# Designing a minibinder against a Chloropicon phospholipase/carboxylesterase

This site posed a problem of mixed chemistry. Its helices, strands and loops set greasy side chains among charged ones and polar backbone groups. Burying grease is favorable, but a polar group stripped of water needs a new partner.

The target was a Chloropicon phospholipase/carboxylesterase, possibly a single domain of it: MVRSLHEKGVRTAFPSARPIRYTLAGCVESVWFDRLGMEPSSPEQTETVERSVEQIEGLLDELVASGIKASKIAVGGFSMGGGLALQLGLRTKHDLAGVFSMSSYLCDEAKVFEKLEGSSSKGDQRPRFWMAHGADDDFVLPSWGQSTSRKLEELGLDVSWRSYPGLGHSLRSEDELVDLHSFLCTQLQLT

The starting minibinder had 64 residues: MKKVKVKIRRDEDGNPVPVDMVSDGGDKNIIFFLTDSSSKKKLSDPEIVEIDEDELFDFLDKNF

Structure prediction before any mutation:
Amino acid sequence: MVRSLHEKGVRTAFPSARPIRYTLAGCVESVWFDRLGMEPSSPEQTETVERSVEQIEGLLDELVASGIKASKIAVGGFSMGGGLALQLGLRTKHDLAGVFSMSSYLCDEAKVFEKLEGSSSKGDQRPRFWMAHGADDDFVLPSWGQSTSRKLEELGLDVSWRSYPGLGHSLRSEDELVDLHSFLCTQLQLT
Amino acid sequence: MKKVKVKIRRDEDGNPVPVDMVSDGGDKNIIFFLTDSSSKKKLSDPEIVEIDEDELFDFLDKNF
Repeated sequence: MVRSLHEKGVRTAFPSARPIRYTLAGCVESVWFDRLGMEPSSPEQTETVERSVEQIEGLLDELVASGIKASKIAVGGFSMGGGLALQLGLRTKHDLAGVFSMSSYLCDEAKVFEKLEGSSSKGDQRPRFWMAHGADDDFVLPSWGQSTSRKLEELGLDVSWRSYPGLGHSLRSEDELVDLHSFLCTQLQLT
Repeated sequence: MKKVKVKIRRDEDGNPVPVDMVSDGGDKNIIFFLTDSSSKKKLSDPEIVEIDEDELFDFLDKNF
């Protein structure tokens, strides 16, 4: 996938999370945000989420200032990184090409939902969201991702969601990666 | 052979892992891939290097 995209003039960046106290591990870890529990009903650790969104927004600001159009940038991720990608897509000032999220979810009471419901503008200024999930994921349940995708649809966002039979909490699915490649080519307008 | 300047860390096997892209400007399409960093907990301190672009992308393709 990455080599095929590179041959089409696409570059891939892998930002690293900064060290923070991670409650589930009881120590400092390089994670995108803190968690008090894995379930969507767990209280969001909003300040840690917002710090990581600010980090990625800052990288986007630098790229745009350097002359790269935001409409040529897609953001996505897997697991915790996929959750951060959803948060960024819902919060960023930049008109991104697309957002992708694999085997991820947002907390039921995520702060970003309050911000979107308070806006006079619906999600028509947001990029298309592509969400995928392993149907056999017993660590991050597919119902958690599906519930997130439906909530985004109810807020007026352009969201697709698919579960992949036989896939656990992993990126090792040819079908998922083919679909991701197709989404990226479409949103980045690649030939 | 094209060389690029990237900010990297190295994993336990010495493979480069890009962190915080150094922007070179221009008319490019970029994907930010936000990974689960828990699997890469033993990374070196960050450094800026010039590396072969093909070598970097070959490594990334094998891991994604």

All structures and outcomes here were computed, and none was checked by experiment. The starting design had no reliably predicted binding mode.

## Design 1: Leu34Thr

The binder with Leu34Thr was predicted to be comparable to the starting design. This smaller, more polar residue in the binder's third strand left the binding mode unresolved, so no contacts could be compared. It was not kept.

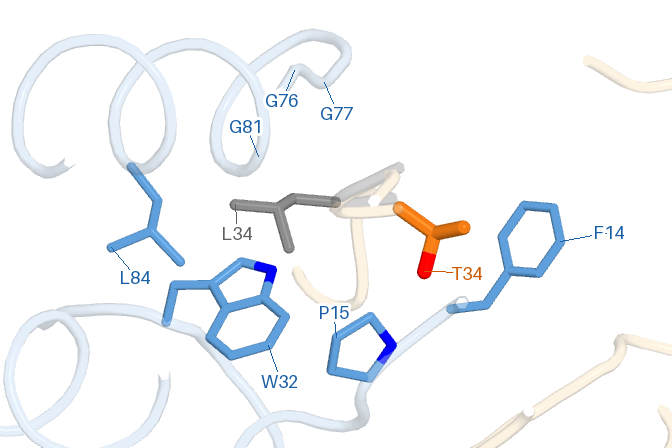
Leu34Thr near target Trp32, Gly81 and Leu84, with the old side chain gray, the new one orange and target residues blue. Here and below, any dashes link polar atoms that lie close in one sampled model; the text counts only contacts that most of the models share.

## Design 2: Phe33Trp and Leu34Lys

Phe33Trp and Leu34Lys together were expected to leave affinity about unchanged. A binding mode did emerge, with binder Trp33 against target Pro15, Trp32, Ile56 and Val75 and its backbone bonded to Gly76 and Phe78. Binder Lys34 only grazed the target. The contacts did not explain the lack of gain, and the starting design stayed.

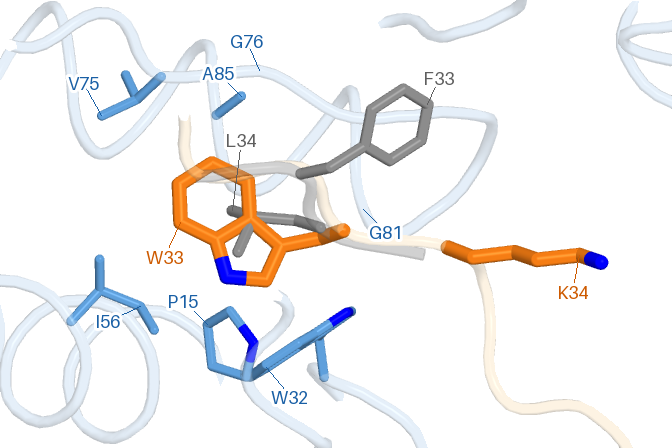
Phe33Trp and Leu34Lys with target Pro15, Trp32, Ile56 and Val75.

## Design 3: Asp58Gln

If Asp58Gln was introduced, predicted binding stayed about the same. Removing this charge from the binder's helix gave no dependable placement on the target, and the replacement was dropped.

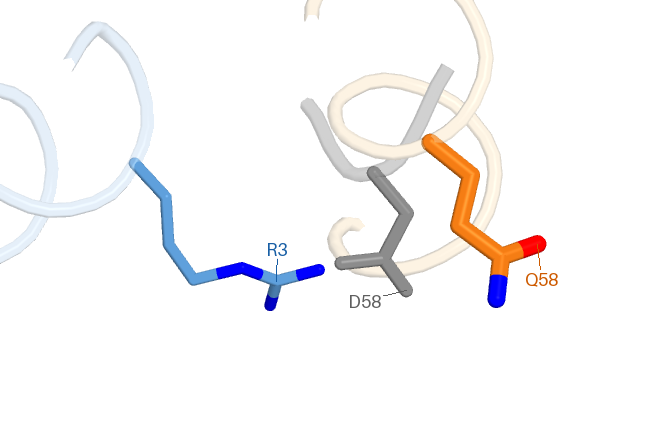
Asp58Gln with target Arg3.

## Design 4: Ile30Phe and Phe57Leu

With Ile30Phe and Phe57Leu, the modelled hold was neither tighter nor looser. The binder gained a ring in its third strand and lost one from its helix, but still had no settled position. Neither replacement was kept.

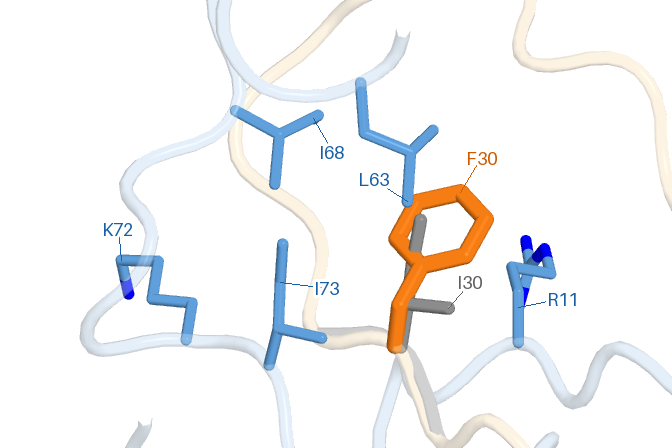
Ile30Phe with target Arg11, Leu63, Ile68 and Ile73.

## Design 5: Asp20Met and Phe32Ile

The binder with Asp20Met and Phe32Ile was predicted to bind more strongly than the starting design, and it now had a defined position. Met20, in its second strand, lay against target Ala13. Ile32, in its third, nestled among target Pro15, Leu59, Leu60, Ile73 and Val75, with backbone hydrogen bonds to Ala74 and Gly76.

Methionine probably spared the cost of burying a charge, while branched isoleucine suits both strands and aliphatic surroundings. Their effects could not be separated. This became the best design so far.

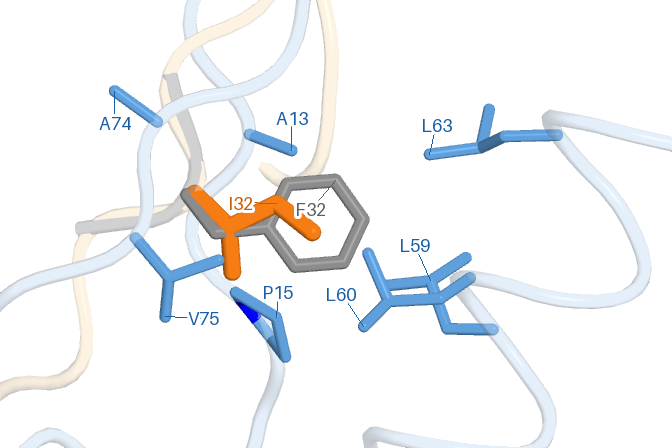
Phe32Ile with target Pro15, Leu59, Leu60 and Val75.

## Design 6: Phe33Lys and Phe64Arg

Phe33Lys and Phe64Arg were expected to leave affinity intact. Binder Phe33 had touched target Phe14, Gly77, Phe100 and Met102; Lys33 lay against Thr12 and Phe14 and kept the backbone bond to Ala13. At the binder's tail, Arg64 gave up the contact with target Phe14.

A salt bridge from binder Lys40 to target Glu29 appeared, while one from binder Asp58 to target Arg3 vanished. Neither ring seemed essential, but the pair was not adopted.

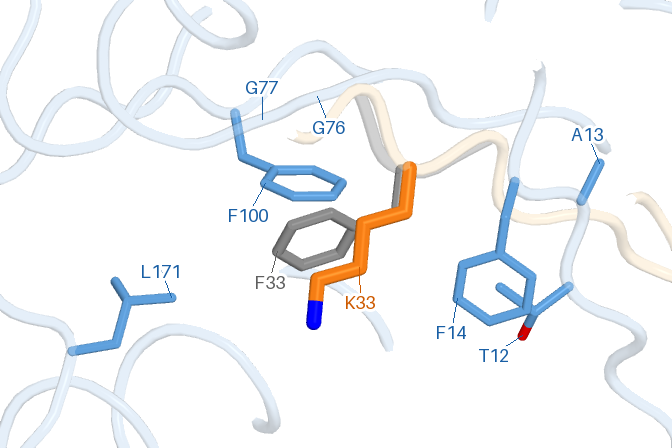
Phe33Lys with target Thr12, Ala13, Phe14 and Phe100.

## Design 7: Ile30Pro

If Ile30Pro was introduced, predicted binding weakened. Binder Ile30 had rested on target Ile68 and Ile73 and made backbone bonds to Lys72 and Ala74. With proline, the binder could no longer be placed reliably. Proline lacks an amide hydrogen and probably disrupted the strand pairing, so isoleucine stayed.

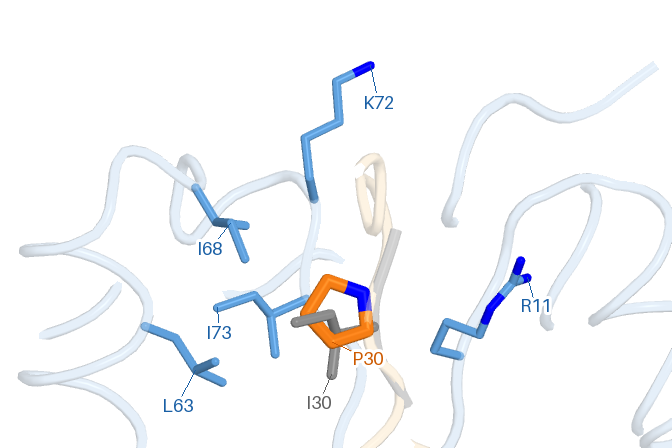
Ile30Pro with target Ile68, Lys72 and Ile73.

## Design 8: Val19Gln and Phe33Ile

With Val19Gln and Phe33Ile, the modelled hold became far tighter. Gln19, in the binder's second strand, kept valine's backbone bond to target Phe14 and added hydrogen bonds to Ser16, including its backbone. Valine's side chain has no polar group to offer there.

Binder Ile33 traded the ring's broad contacts for target Thr12 while remaining bonded to Ala13, and may have fitted the paired strands more easily. Binder Pro18 also reached target Phe14, and the salt bridges shifted as in Design 6. Neither replacement could be credited alone, and both entered the best design so far.

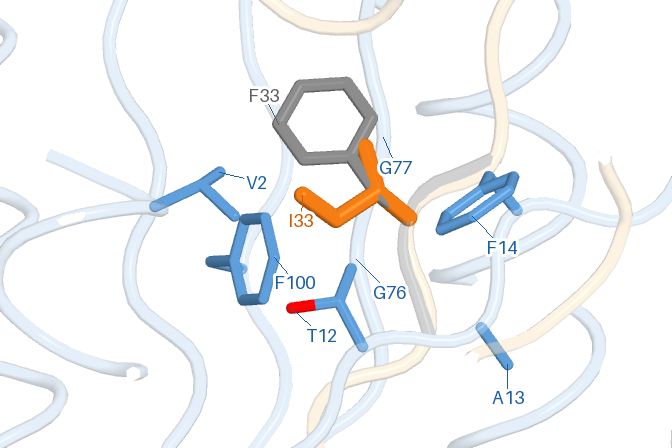
Phe33Ile with target Thr12, Ala13 and Phe14.

## Design 9: Met20Ala and Glu53Lys

The binder with Met20Ala and Glu53Lys was predicted to be weaker than the best design so far. Ala20 still touched target Ala13 but fell short of Leu63. In the binder's helix, Lys53 merely rested against target His6, where glutamate had made a hydrogen bond. Either loss could have been responsible, and both replacements were discarded.

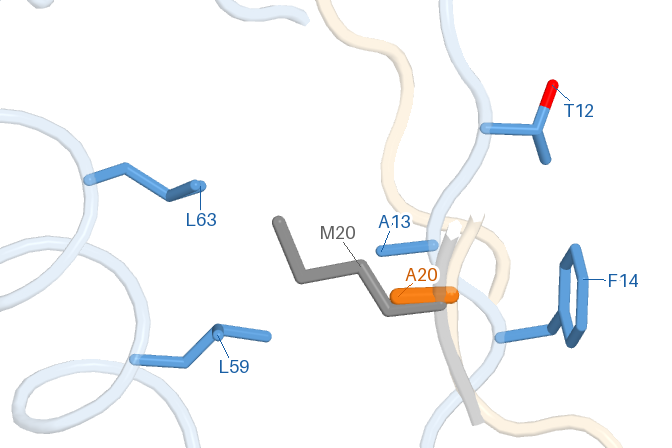
Met20Ala with target Ala13, Leu59 and Leu63.

## Design 10: Asp54Glu

Asp54Glu was expected to leave affinity unchanged. Both acids at this position in the binder's helix formed a salt bridge with target Arg3, whose flexible side chain presumably accommodated either length. Aspartate was retained.

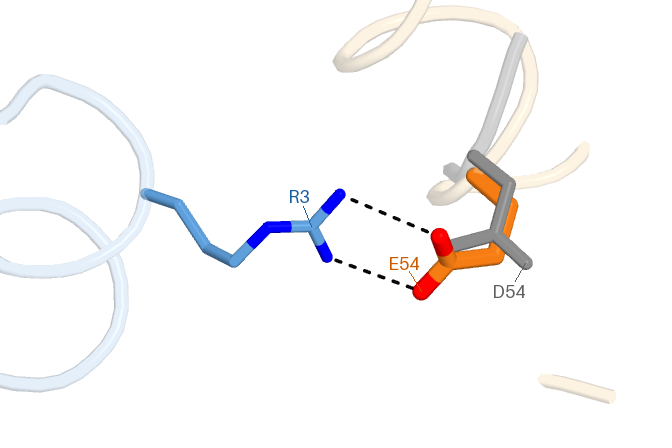
Asp54Glu with target Arg3.

## Design 11: Met21Pro

If Met21Pro was introduced, predicted binding weakened sharply. Met21, in the binder's second strand, had touched target Arg11 and Thr12 and bonded to the Thr12 backbone. Proline kept only the Arg11 contact.

Nearby, binder Gln19 lost its backbone bond to target Phe14, and binder Met20 left target Ala13. Proline had apparently loosened a whole stretch of pairing, which new nonpolar contacts elsewhere did not offset. Methionine stayed.

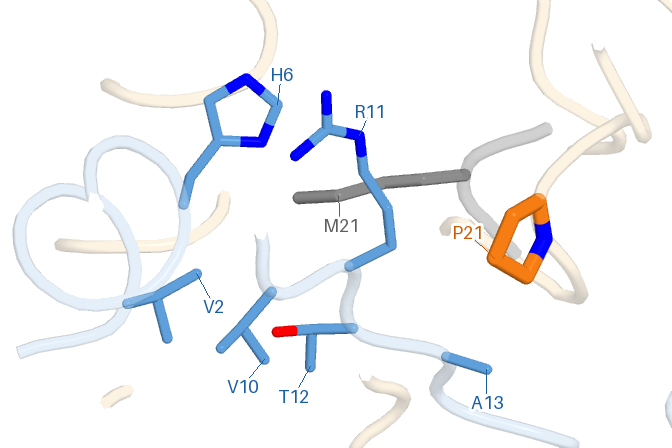
Met21Pro with target Arg11, Thr12 and Ala13.

## Design 12: Lys41Leu

With Lys41Leu, the modelled hold was neither tighter nor looser. This binder loop residue had only brushed target Pro19 and Ser30, whereas leucine settled against Pro19, Val28 and Glu29. Binder Lys40 exchanged its salt bridge to target Glu29 for a hydrogen bond to Ser30. Gains and losses may have canceled, and the replacement was set aside.

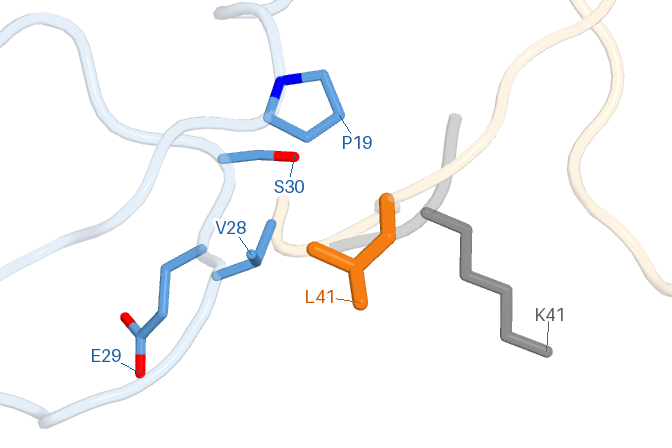
Lys41Leu with target Pro19, Val28, Glu29 and Ser30.

## Design 13: Asp27Gln

The binder with Asp27Gln was predicted to match the best design so far. In this binder loop, aspartate had skimmed target Lys72, and glutamine skimmed Ile68 instead. Such marginal contact probably left little to gain or lose. Aspartate remained.

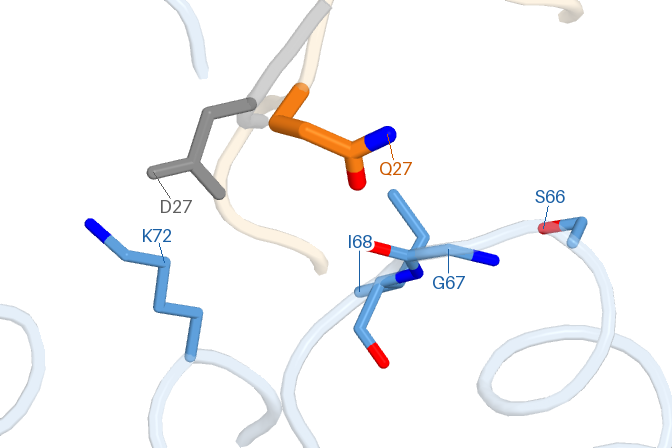
Asp27Gln with target Ile68 and Lys72.

## Design 14: Ile30Tyr

Ile30Tyr was expected to raise affinity. Binder Tyr30 preserved the backbone bonds to target Lys72 and Ala74 and the contacts with Arg11, Ile68 and Ile73, while extending to Thr12 and Leu63. Binder Met20 shifted from target Leu63 to Leu59, and binder Lys7 gained a salt bridge to target Glu62.

The larger ring probably filled this partly nonpolar patch better. Phenylalanine had brought no gain here in Design 4, but it came with another replacement in a binder lacking a defined position, so the hydroxyl's value remained unknown. Tyr30 joined the best design so far.

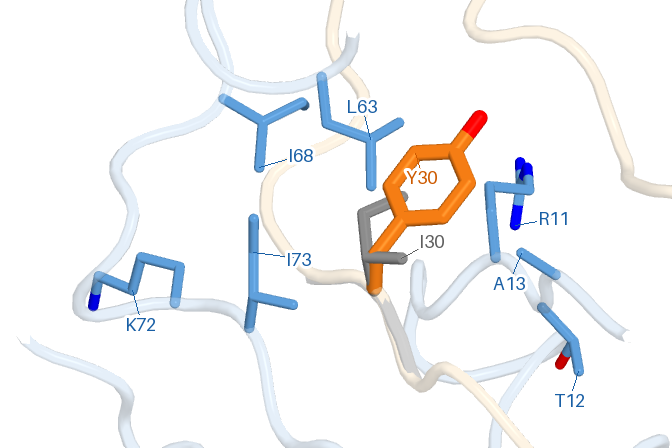
Ile30Tyr with target Arg11, Thr12, Leu63, Ile68 and Ile73.

## Design 15: Thr35Ser

If Thr35Ser was introduced, predicted binding stayed about the same. Both residues in this binder loop made a backbone hydrogen bond to target Trp32, suggesting that threonine's methyl group mattered little. Threonine was kept.

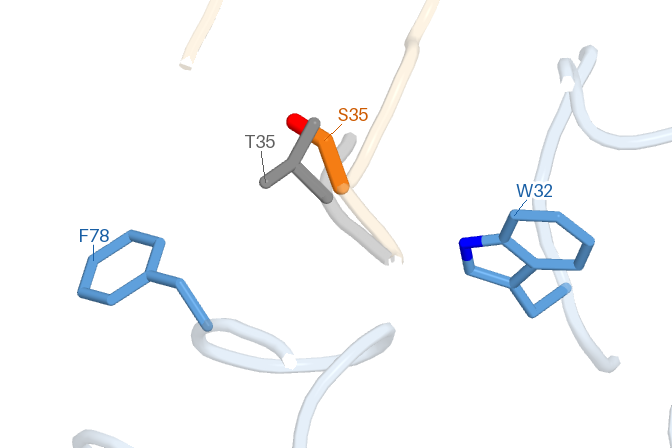
Thr35Ser with target Trp32 and Phe78.

## What the target wanted from a binder

Design 14 was the best overall, combining Val19Gln, Asp20Met, Ile30Tyr, Phe32Ile and Phe33Ile. Its interface was confidently modelled, and its predicted binding far exceeded that of the starting design.

Its sequence was: MKKVKVKIRRDEDGNPVPQMMVSDGGDKNYIIILTDSSSKKKLSDPEIVEIDEDELFDFLDKNF

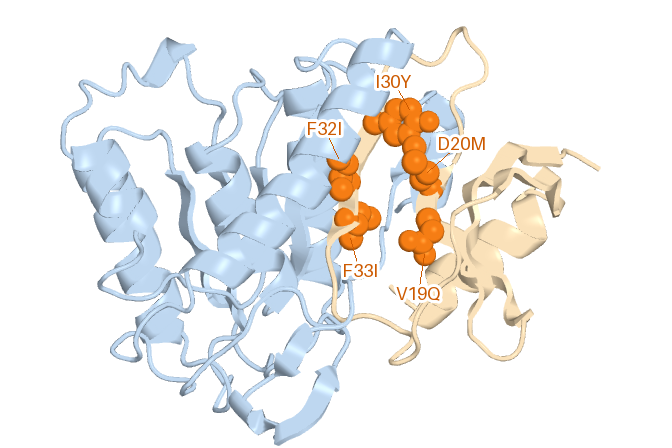
The final complex, with the target pale blue, the binder pale orange and side chains that differ from the start as orange spheres.

The predictions favored an interface built on backbone pairing. Binder residues 19, 21, 29, 31 and 33 bonded along target Arg11 to Phe14, while binder residues 30, 32 and 34 bonded along target Lys72 to Phe78.

On this framework, they favored a large aromatic residue at binder position 30, branched aliphatic residues at 32 and 33, a long nonpolar one at 20 and a hydrogen-bonding one at 19. Except at 30, these preferences came from paired replacements. Binder Ile31 and Leu34 added nonpolar contacts, while the binder's helix covered target Val2 and Phe14, offered Glu53 to His6 and placed an acid at 54 beside Arg3.

Replacements at binder loop positions 27, 35 and 41 made little predicted difference. The clearest thing to avoid was proline at binder positions 21 and 30, where the backbone paired with the target.